The target is dihydroneopterin aldolase from Candidatus Bathyarchaeota.
Target sequence: MGRIDPAKKYFDPSITDRERAIFEGGITLGAIYHQFVGIPITKNKKLAKILEKVITETMKIQPYKTDVKVRINLKKLKKSGKTPYSYETLKGEHLDVKVKTSYGKAKAILRMRYIPKLNYTLMYVEKVTPKKP
Starting binder, the first parent sequence: HLTREEHDALIAAYKAAIVDPIDEFVKIGKAEEDVINTDEFKKADKKTQKKIRKYFEKKVDKAHDALEAKVDALLAAQ

Predicted structure:
């Protein structure tokens, strides 16, 4: 057994590579939300690009991440319209995140994005491969 | 590969690095708002108004460049 994962022994032995890839992606979505929601932002597009870079680069170095893509949607900053240079705080509704993971032969794609029909920022598993054994 | 503590420290360093530049963006924006809301600005011709807006845009660009340099330095140190 290629034991490049010293943490595997702590997991329930029935956990599949598919389940692990999903779990690791969920950790990253939760980390993005917990660590960055609440930081100050403005409508400045250059600041948003720097924040996207910070989130992307810090989360890509976590184990099993093969890609992290982050976009901050500034259109949701409607309260700052009273003073054009007031800042707000980053909220989940501003974030559009795609996380790709790989564990063993399994790969997962997870998302965090605002769903207009739900009026809600949803974290979800978009795809997992290979399909069920 | 980072430990949880190392990762948390890295995140904290990035968050600390962006606070002062965000305050600077806010200060520049308040200064611009104070100017553009004056009757003097509103009466100025379009060319003068554009010059004034470009002045503040350049101040924002400078603040952005400083922030980006701090972020890039932190990334290179990791």
């Amino acid at each position: 057994m290629g034991r490049i994962d010293p943490a595997k022994k702590y997991f329930d032995p029935s956990i599949t590579d598919r389940e692990r890839a999903i779990f690791e992606g969920g950790i990253t979505l939760g980390a993005i939300y917990h660590q960055f929601v609440g930081i100050p932002i403005t409508k400045n597009k250059k600041l948003a690009k720097i924040l996207e870079k910070v989130i992307t680069e810090t989360m890509k170095i976590q184990p099993y991440k093969t890609d992290v893509k982050v976009r901050i949607n500034l259109k949701k900053l409607k309260k700052s319209g009273k003073t054009p240079y007031s800042y707000e705080t980053l909220k989940g509704e501003h974030l559009d995140v795609k996380v790709k993971t790989s564990y063993g032969k399994a790969k997962a794609i997870l998302r965090m994005r605002y769903i207009p029909k739900l009026n809600y920022t949803l974290m979800y598993v978009e795809k997992v491969t290979p399909k069920k054994p | 590969h980072l430990t949880r503590e190392e990762h948390d420290a890295l995140i904290a360093a990035y968050k600390a690095a962006i606070v002062d530049p965000i305050d600077e963006f806010v200060k520049i924006g308040k200064a611009e708002e104070d100017v553009i809301n004056t009757d003097e600005f509103k009466k100025a011709d379009k060319k003068t108004q554009k010059k004034i807006r470009k002045y503040f845009e350049k101040k924002v660009d400078k603040a952005h460049d400083a922030l980006e340099a701090k972020v890039d330095a932190l990334l290179a140190a990791q």
The structures and outcomes below all come from computation; nothing has been measured in a laboratory.

Problem: Candidate L10Y/Y14R/E32V alters the binder's first helix at three places. Does it improve on the parent sequence?

Solution: No, it ranks lower in the predictions, and the parent sequence stays. In the parent, Leu10 only grazes target Ile61, Tyr14 packs against target Val54 and Thr58, and Glu32 has no lasting contact. The candidate's modelled placement is too uncertain to read new contacts from. Trading aromatic Tyr14 for charged arginine beside Val54 may hurt, but the three changes cannot be separated.

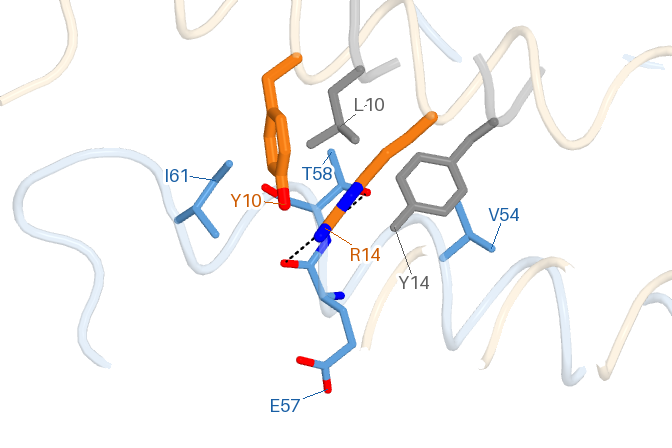
L10Y and Y14R near target Val54, Thr58 and Ile61, with old side chains gray, new ones orange and target residues blue. The close-ups each come from a single predicted structure, whose polar contacts are dashed; a bond that most other predictions lack is treated as absent in the text.

Problem: Candidate F25Y adds a single hydroxyl group to an aromatic ring on the first helix. What does that do?

Solution: The change is computed to be favorable, so Tyr25 joins the parent sequence. Both Phe25 and Tyr25 pack on target Leu47, so the listed contacts do not explain the gain. One possibility is that the more polar ring is better suited to a partly exposed spot.

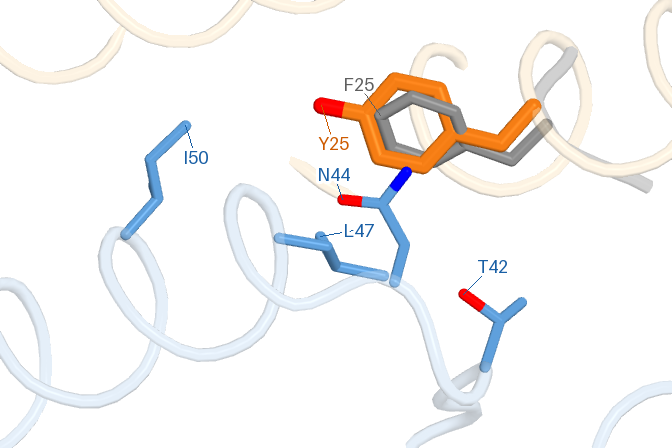
F25Y near target Thr42, Asn44, Leu47 and Ile50.

Problem: Candidate V26F/V60E/L75Y places a larger ring on the first helix, and a charge and another ring on the third. Does the added bulk help?

Solution: The predicted effect is negative, and the parent sequence is kept. Phe26 reaches target Pro40 and Thr42 as well as Tyr87, the one residue Val26 packs on. Glu60 merely brushes Asn44, as Val60 does. Tyr75 keeps Glu57 but loses Lys53, and the binder's unchanged Ile18 loses Leu51. These losses may outweigh the gain at position 26, though no single change can be blamed.

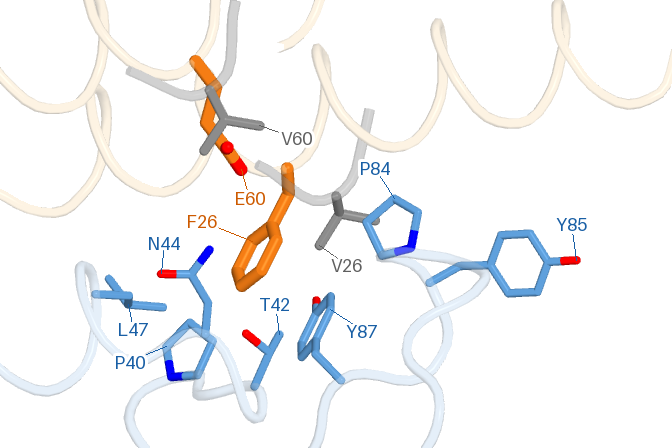
V26F and V60E near target Pro40, Thr42, Asn44 and Tyr87.

Problem: Candidate K30R/E33L/L67I touches the far part of the first helix and the middle of the third. Is it an advance?

Solution: It ranks lower by prediction, so nothing carries forward. Lys30 has a faint contact with target Tyr85 that Arg30 lacks. Leu33 packs on Thr83, where Glu33 has no steady partner, and Ile67 holds Ile50 just as Leu67 does. Elsewhere, binder Lys15 and Ile18 gain contacts while Leu75 loses Lys53. On balance, the contacts do not account for the result.

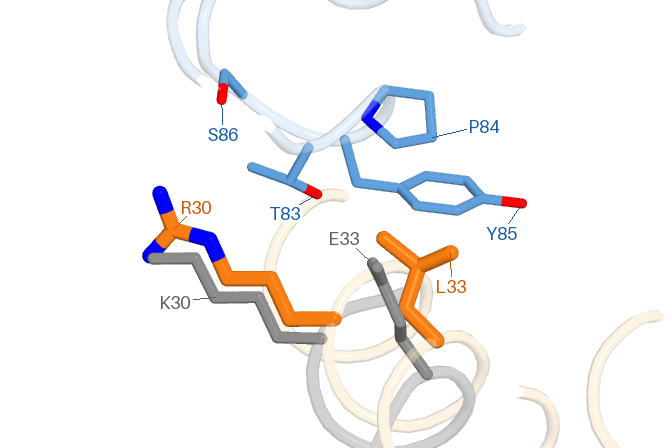
K30R and E33L near target Thr83, Pro84 and Tyr85.

Problem: Candidate Y14H/Y25I/H64V replaces two tyrosines on the first helix and a histidine on the third. How does this set fare?

Solution: The modelled interaction gets much stronger, and all three changes enter the parent sequence. His14 hydrogen-bonds to target Thr58, where Tyr14 packs on Val54 and Thr58. Ile25 touches Thr42 and Leu47 only lightly, while Val64 keeps the packing on Lys46. Binder His7 gains a hydrogen bond to Gln62 and Ile11 gains Met59, although Asp61 loses its salt bridge with Lys46. Better polar pairing around Thr58 and Gln62 may contribute, but the changes arrive together and share the credit.

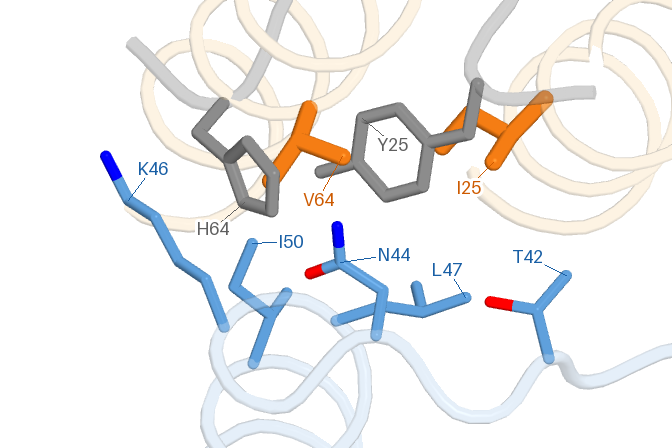
Y25I and H64V near target Thr42, Lys46, Leu47 and Ile50.

Problem: Candidate H7F/H14N/E68L makes two changes on the first helix and one on the third, each to a side chain with a polar partner. Can the interface absorb them?

Solution: Apparently not: the set is computed to be unfavorable, and the parent sequence stands. Phe7 packs on target Thr58 and Gln62 but gives up His7's hydrogen bonds to Gln62 and the backbone of Thr58. Asn14 still hydrogen-bonds to Thr58. Leu68 keeps Ile50 but loses the salt bridge with Lys46. Lost polar pairing is a likely reason, with its source unresolved.

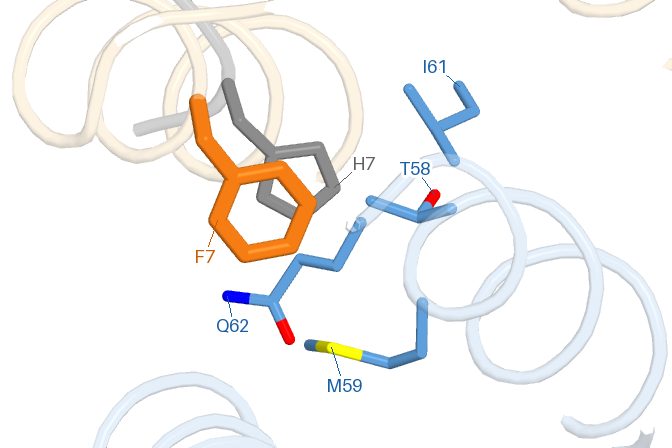
H7F near target Thr58, Met59, Ile61 and Gln62.

Problem: Candidate H7F/D8E/V64H brings phenylalanine to position 7 again, lengthens an acid beside it, and restores histidine at position 64. Does this version do better?

Solution: It too ranks lower by prediction, leaving the parent sequence in place. Phe7 packs on target Ile61 and Gln62, again without His7's hydrogen bonds. Glu8 grazes Gln35, while His64 adds a hydrogen bond to Asn44 and packing on Leu47. The gains at position 64 may not repay the polar contacts lost at position 7, though the effects remain entangled.

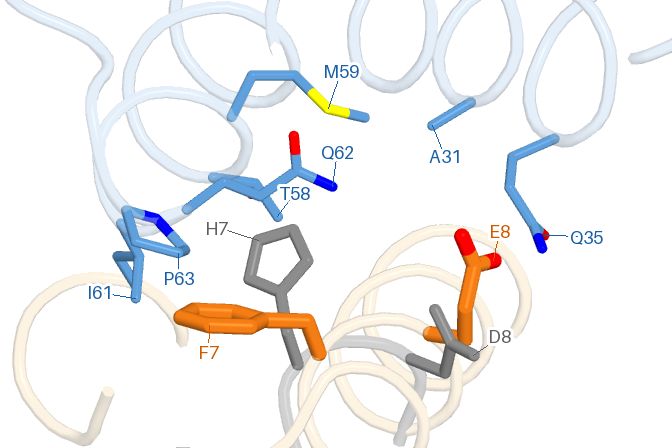
H7F and D8E near target Gln35, Thr58, Ile61 and Gln62.

Problem: Candidate I22Y puts a large aromatic side chain on the first helix, near the target's Pro40 loop. Is the larger side chain welcome?

Solution: The modelled interaction gets weaker, so Ile22 stays. Tyr22 keeps target Pro40 and Leu47, adds Ile41 and Tyr87, and hydrogen-bonds to the backbone of Pro40. Meanwhile, His7 loses its hydrogen bond to Gln62, His14 loses the one to Thr58, and Ile11 loses Met59. The local gain may come at the cost of better contacts farther along the helix.

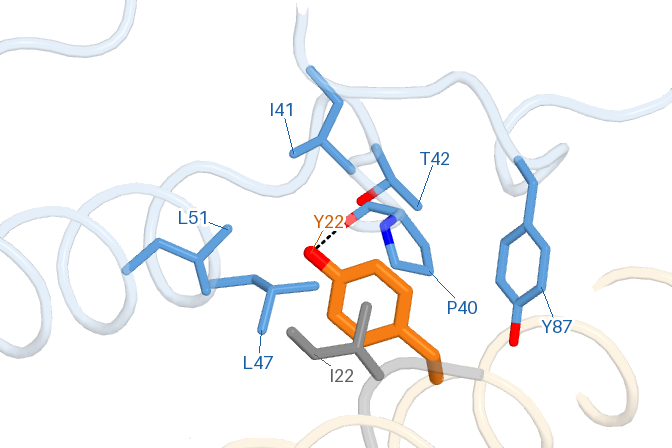
I22Y near target Pro40, Ile41, Leu47 and Tyr87.

Problem: Candidate I25Y returns tyrosine to position 25, now with His14 and Val64 in the parent sequence. Does tyrosine still suit the site?

Solution: The predicted effect is strongly negative, and Ile25 remains. Tyr25 packs more fully on target Thr42 and Leu47 than Ile25 does, so local contact does not explain the drop. Binder His7 loses Met59, a small clue at most. With this change made alone, isoleucine is clearly the preferred residue in this background, even though tyrosine outranks phenylalanine in the earlier one.

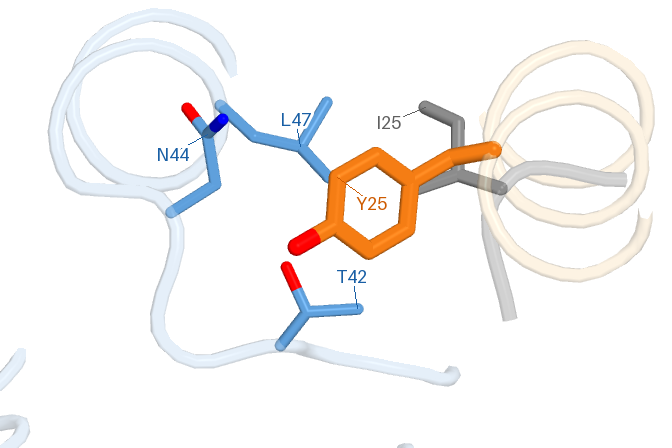
I25Y near target Thr42, Asn44 and Leu47.

Problem: Candidate V26I lengthens a small hydrophobic side chain on the first helix. Does the extra carbon matter?

Solution: Hardly: the predicted ranking is about the same, and Val26 is retained. Ile26 packs on target Pro40 and Thr42, which Val26 only grazes along with Ile41. The firmer contact may lie too near the edge to count for much.

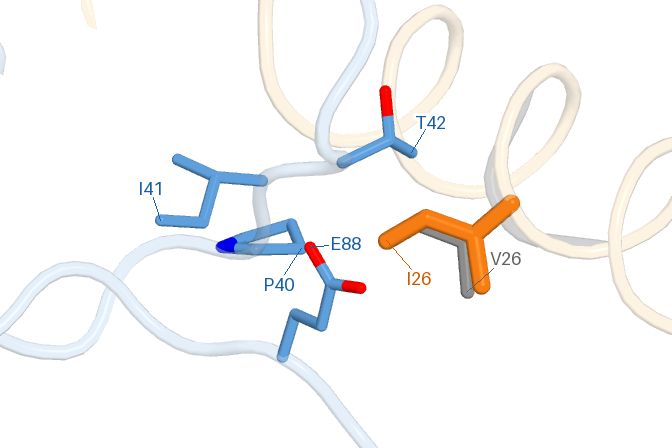
V26I near target Pro40, Ile41 and Thr42.

Problem: Candidate R4Y/V71L/Q78E alters the start of the first helix, the third helix and the loop after it. Can all three be accommodated?

Solution: The candidate ranks far lower by prediction and is set aside. The whole modelled pose shifts. Tyr4 packs on target Ala7 and Pro63 instead of Ile27, Leu71 trades Ile50 for Lys53 while keeping Val54, and Glu78 loses Gln78's hydrogen bond to the backbone of Glu57. Placing a negative charge near Glu57 could be unhelpful, but the damage cannot be assigned to one change.

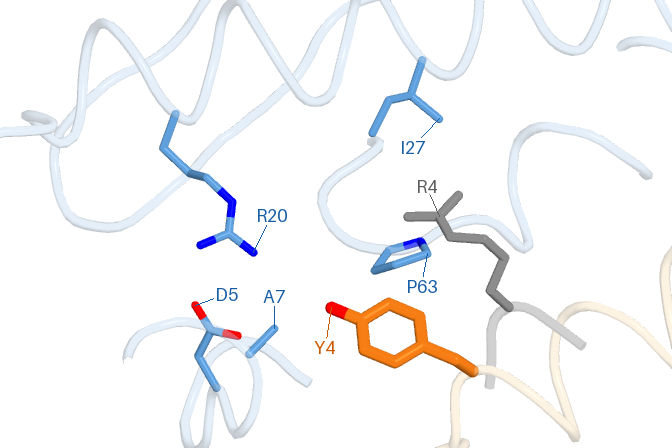
R4Y near target Ala7, Ile27 and Pro63.

Problem: Candidate V64I/L67F/D72Q enlarges two hydrophobic side chains on the third helix and removes a charge farther along. Is the fuller surface better?

Solution: It is computed to be strongly unfavorable, and the parent sequence holds. Ile64 adds target Asn44 to Lys46, and Phe67 adds Leu47 and Leu51 to Ile50. Gln72, however, barely touches Lys53, with which Asp72 forms a salt bridge. Binder Arg4 also comes close to target Arg20, a pairing of like charges. The larger side chains may force a poorer overall fit, but which change matters most is unknown.

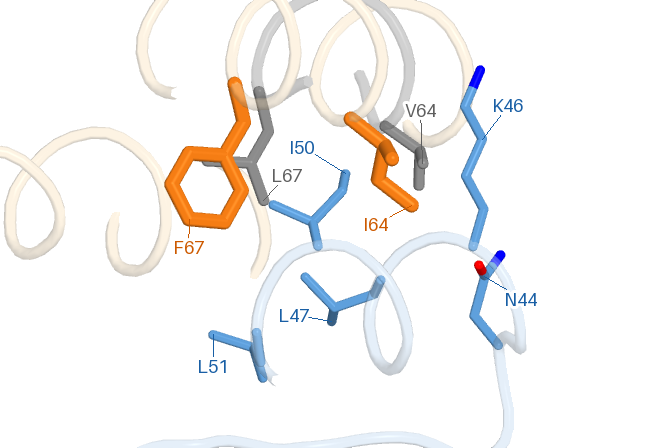
V64I and L67F near target Asn44, Lys46, Leu47 and Ile50.

Problem: Candidate E33Q neutralizes an acid toward the end of the first helix. Does that charge count?

Solution: The predicted ranking barely moves, so Glu33 stays. Glu33 only brushes target Ser80 and Gly81, while Gln33 packs on Pro84 and binder Leu2 loses Ile61. A charge without a firm partner probably contributes little here.

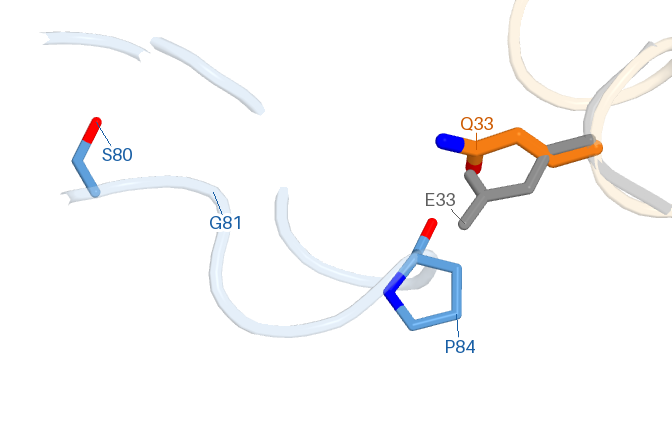
E33Q near target Ser80, Gly81 and Pro84.

Problem: Candidate D72N removes the charge from Asp72 on the third helix while keeping its size. Is the salt bridge essential?

Solution: Not by this prediction: the ranking is about the same, and Asp72 is kept. Asp72 forms a salt bridge with target Lys53, and Asn72 makes a hydrogen bond to it instead. A polar partner for the lysine may be enough.

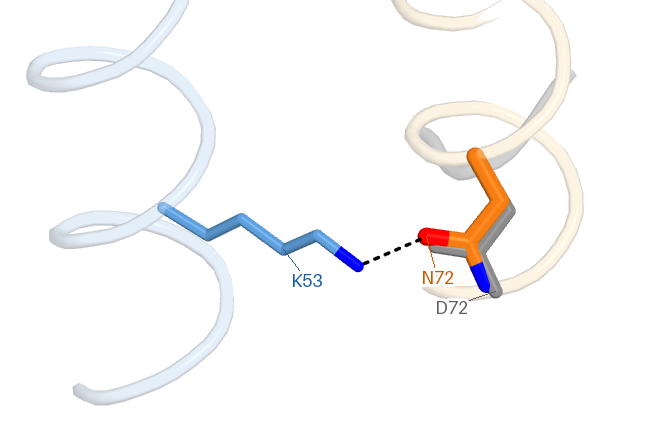
D72N near target Lys53.

Problem: Candidate V64H tests histidine on the third helix by itself. Do its polar contacts make it better than valine?

Solution: The predicted effect is negative, so Val64 remains. His64 hydrogen-bonds to target Asn44 and packs on Asn44, Lys46 and Leu47, whereas Val64 packs on Lys46 alone. Yet binder Leu2 loses Ile61 and His7 loses Met59. Valine's advantage may lie in leaving those distant contacts undisturbed.

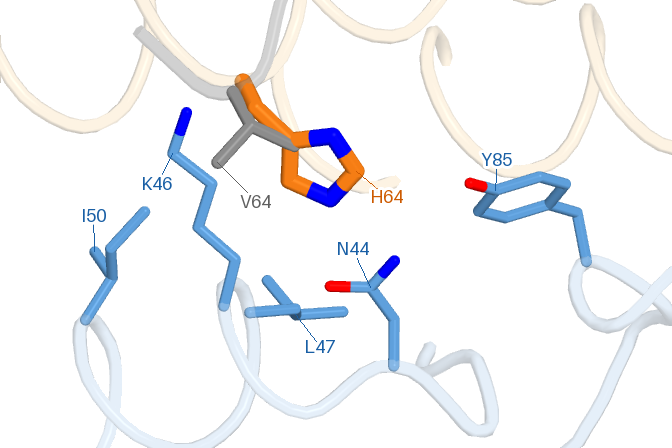
V64H near target Asn44, Lys46 and Leu47.

Problem: Candidate D23F/V71I/D72G adds a ring to the first helix, and on the third enlarges one side chain and removes another. What is the net effect?

Solution: The modelled interaction gets weaker, and the parent sequence is unchanged. Phe23 packs on target Pro40 and Tyr87, where Asp23 only grazes Pro40. Ile71 keeps Ile50 and Val54, but Gly72 has no side chain to meet Lys53. His14 also loses its hydrogen bond to Thr58. Lost polar contacts may outweigh the new packing, though the changes are not separated.

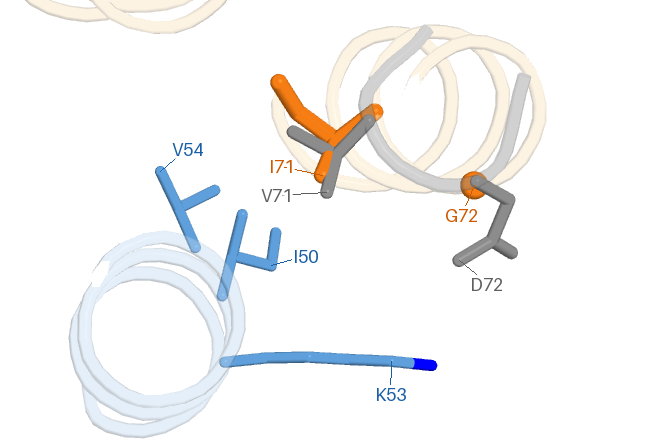
V71I and D72G near target Ile50, Lys53 and Val54.

The overall best is the parent sequence carrying Y14H, F25I and H64V relative to the starting binder, and it is predicted to rank far above that start.
Final sequence: HLTREEHDALIAAHKAAIVDPIDEIVKIGKAEEDVINTDEFKKADKKTQKKIRKYFEKKVDKAVDALEAKVDALLAAQ

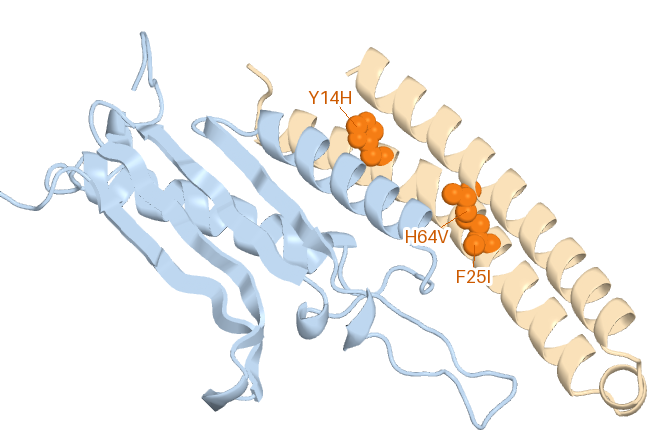
The whole final complex, with the target pale blue, the binder pale orange and the side chains changed from the start shown as orange spheres.

What does this target want from a binder? The predictions favor a first helix that offers polar side chains to the target's Thr58 and Gln62: His7 and His14 do this in the best design, and phenylalanine at position 7 appears only in lower-ranked sets. Nearby, compact hydrophobic residues suit the Pro40 to Leu47 stretch. Isoleucine is preferred to tyrosine at positions 22 and 25, each tested alone, while position 26 accepts valine or isoleucine equally.

On the third helix, Val64, Leu67 and Val71 form a modest hydrophobic strip against Lys46, Ile50 and Val54. Valine beats histidine at position 64 when tested alone; the larger or reshaped residues at 67 and 71 fare poorly only in combinations, so that lesson is tentative. Around this strip, acids at positions 65 and 68 pair with Lys46. Position 72 should offer Lys53 a polar partner, and either aspartate or asparagine serves. Gln78 is worth keeping for its hydrogen bond to the backbone of Glu57, though its loss is never tested alone.

The predictions advise against adding bulk merely to collect contacts: Tyr22, Tyr25 and His64 all touch more of the target nearby, yet rank lower. A change is best judged by what it does to the whole interface.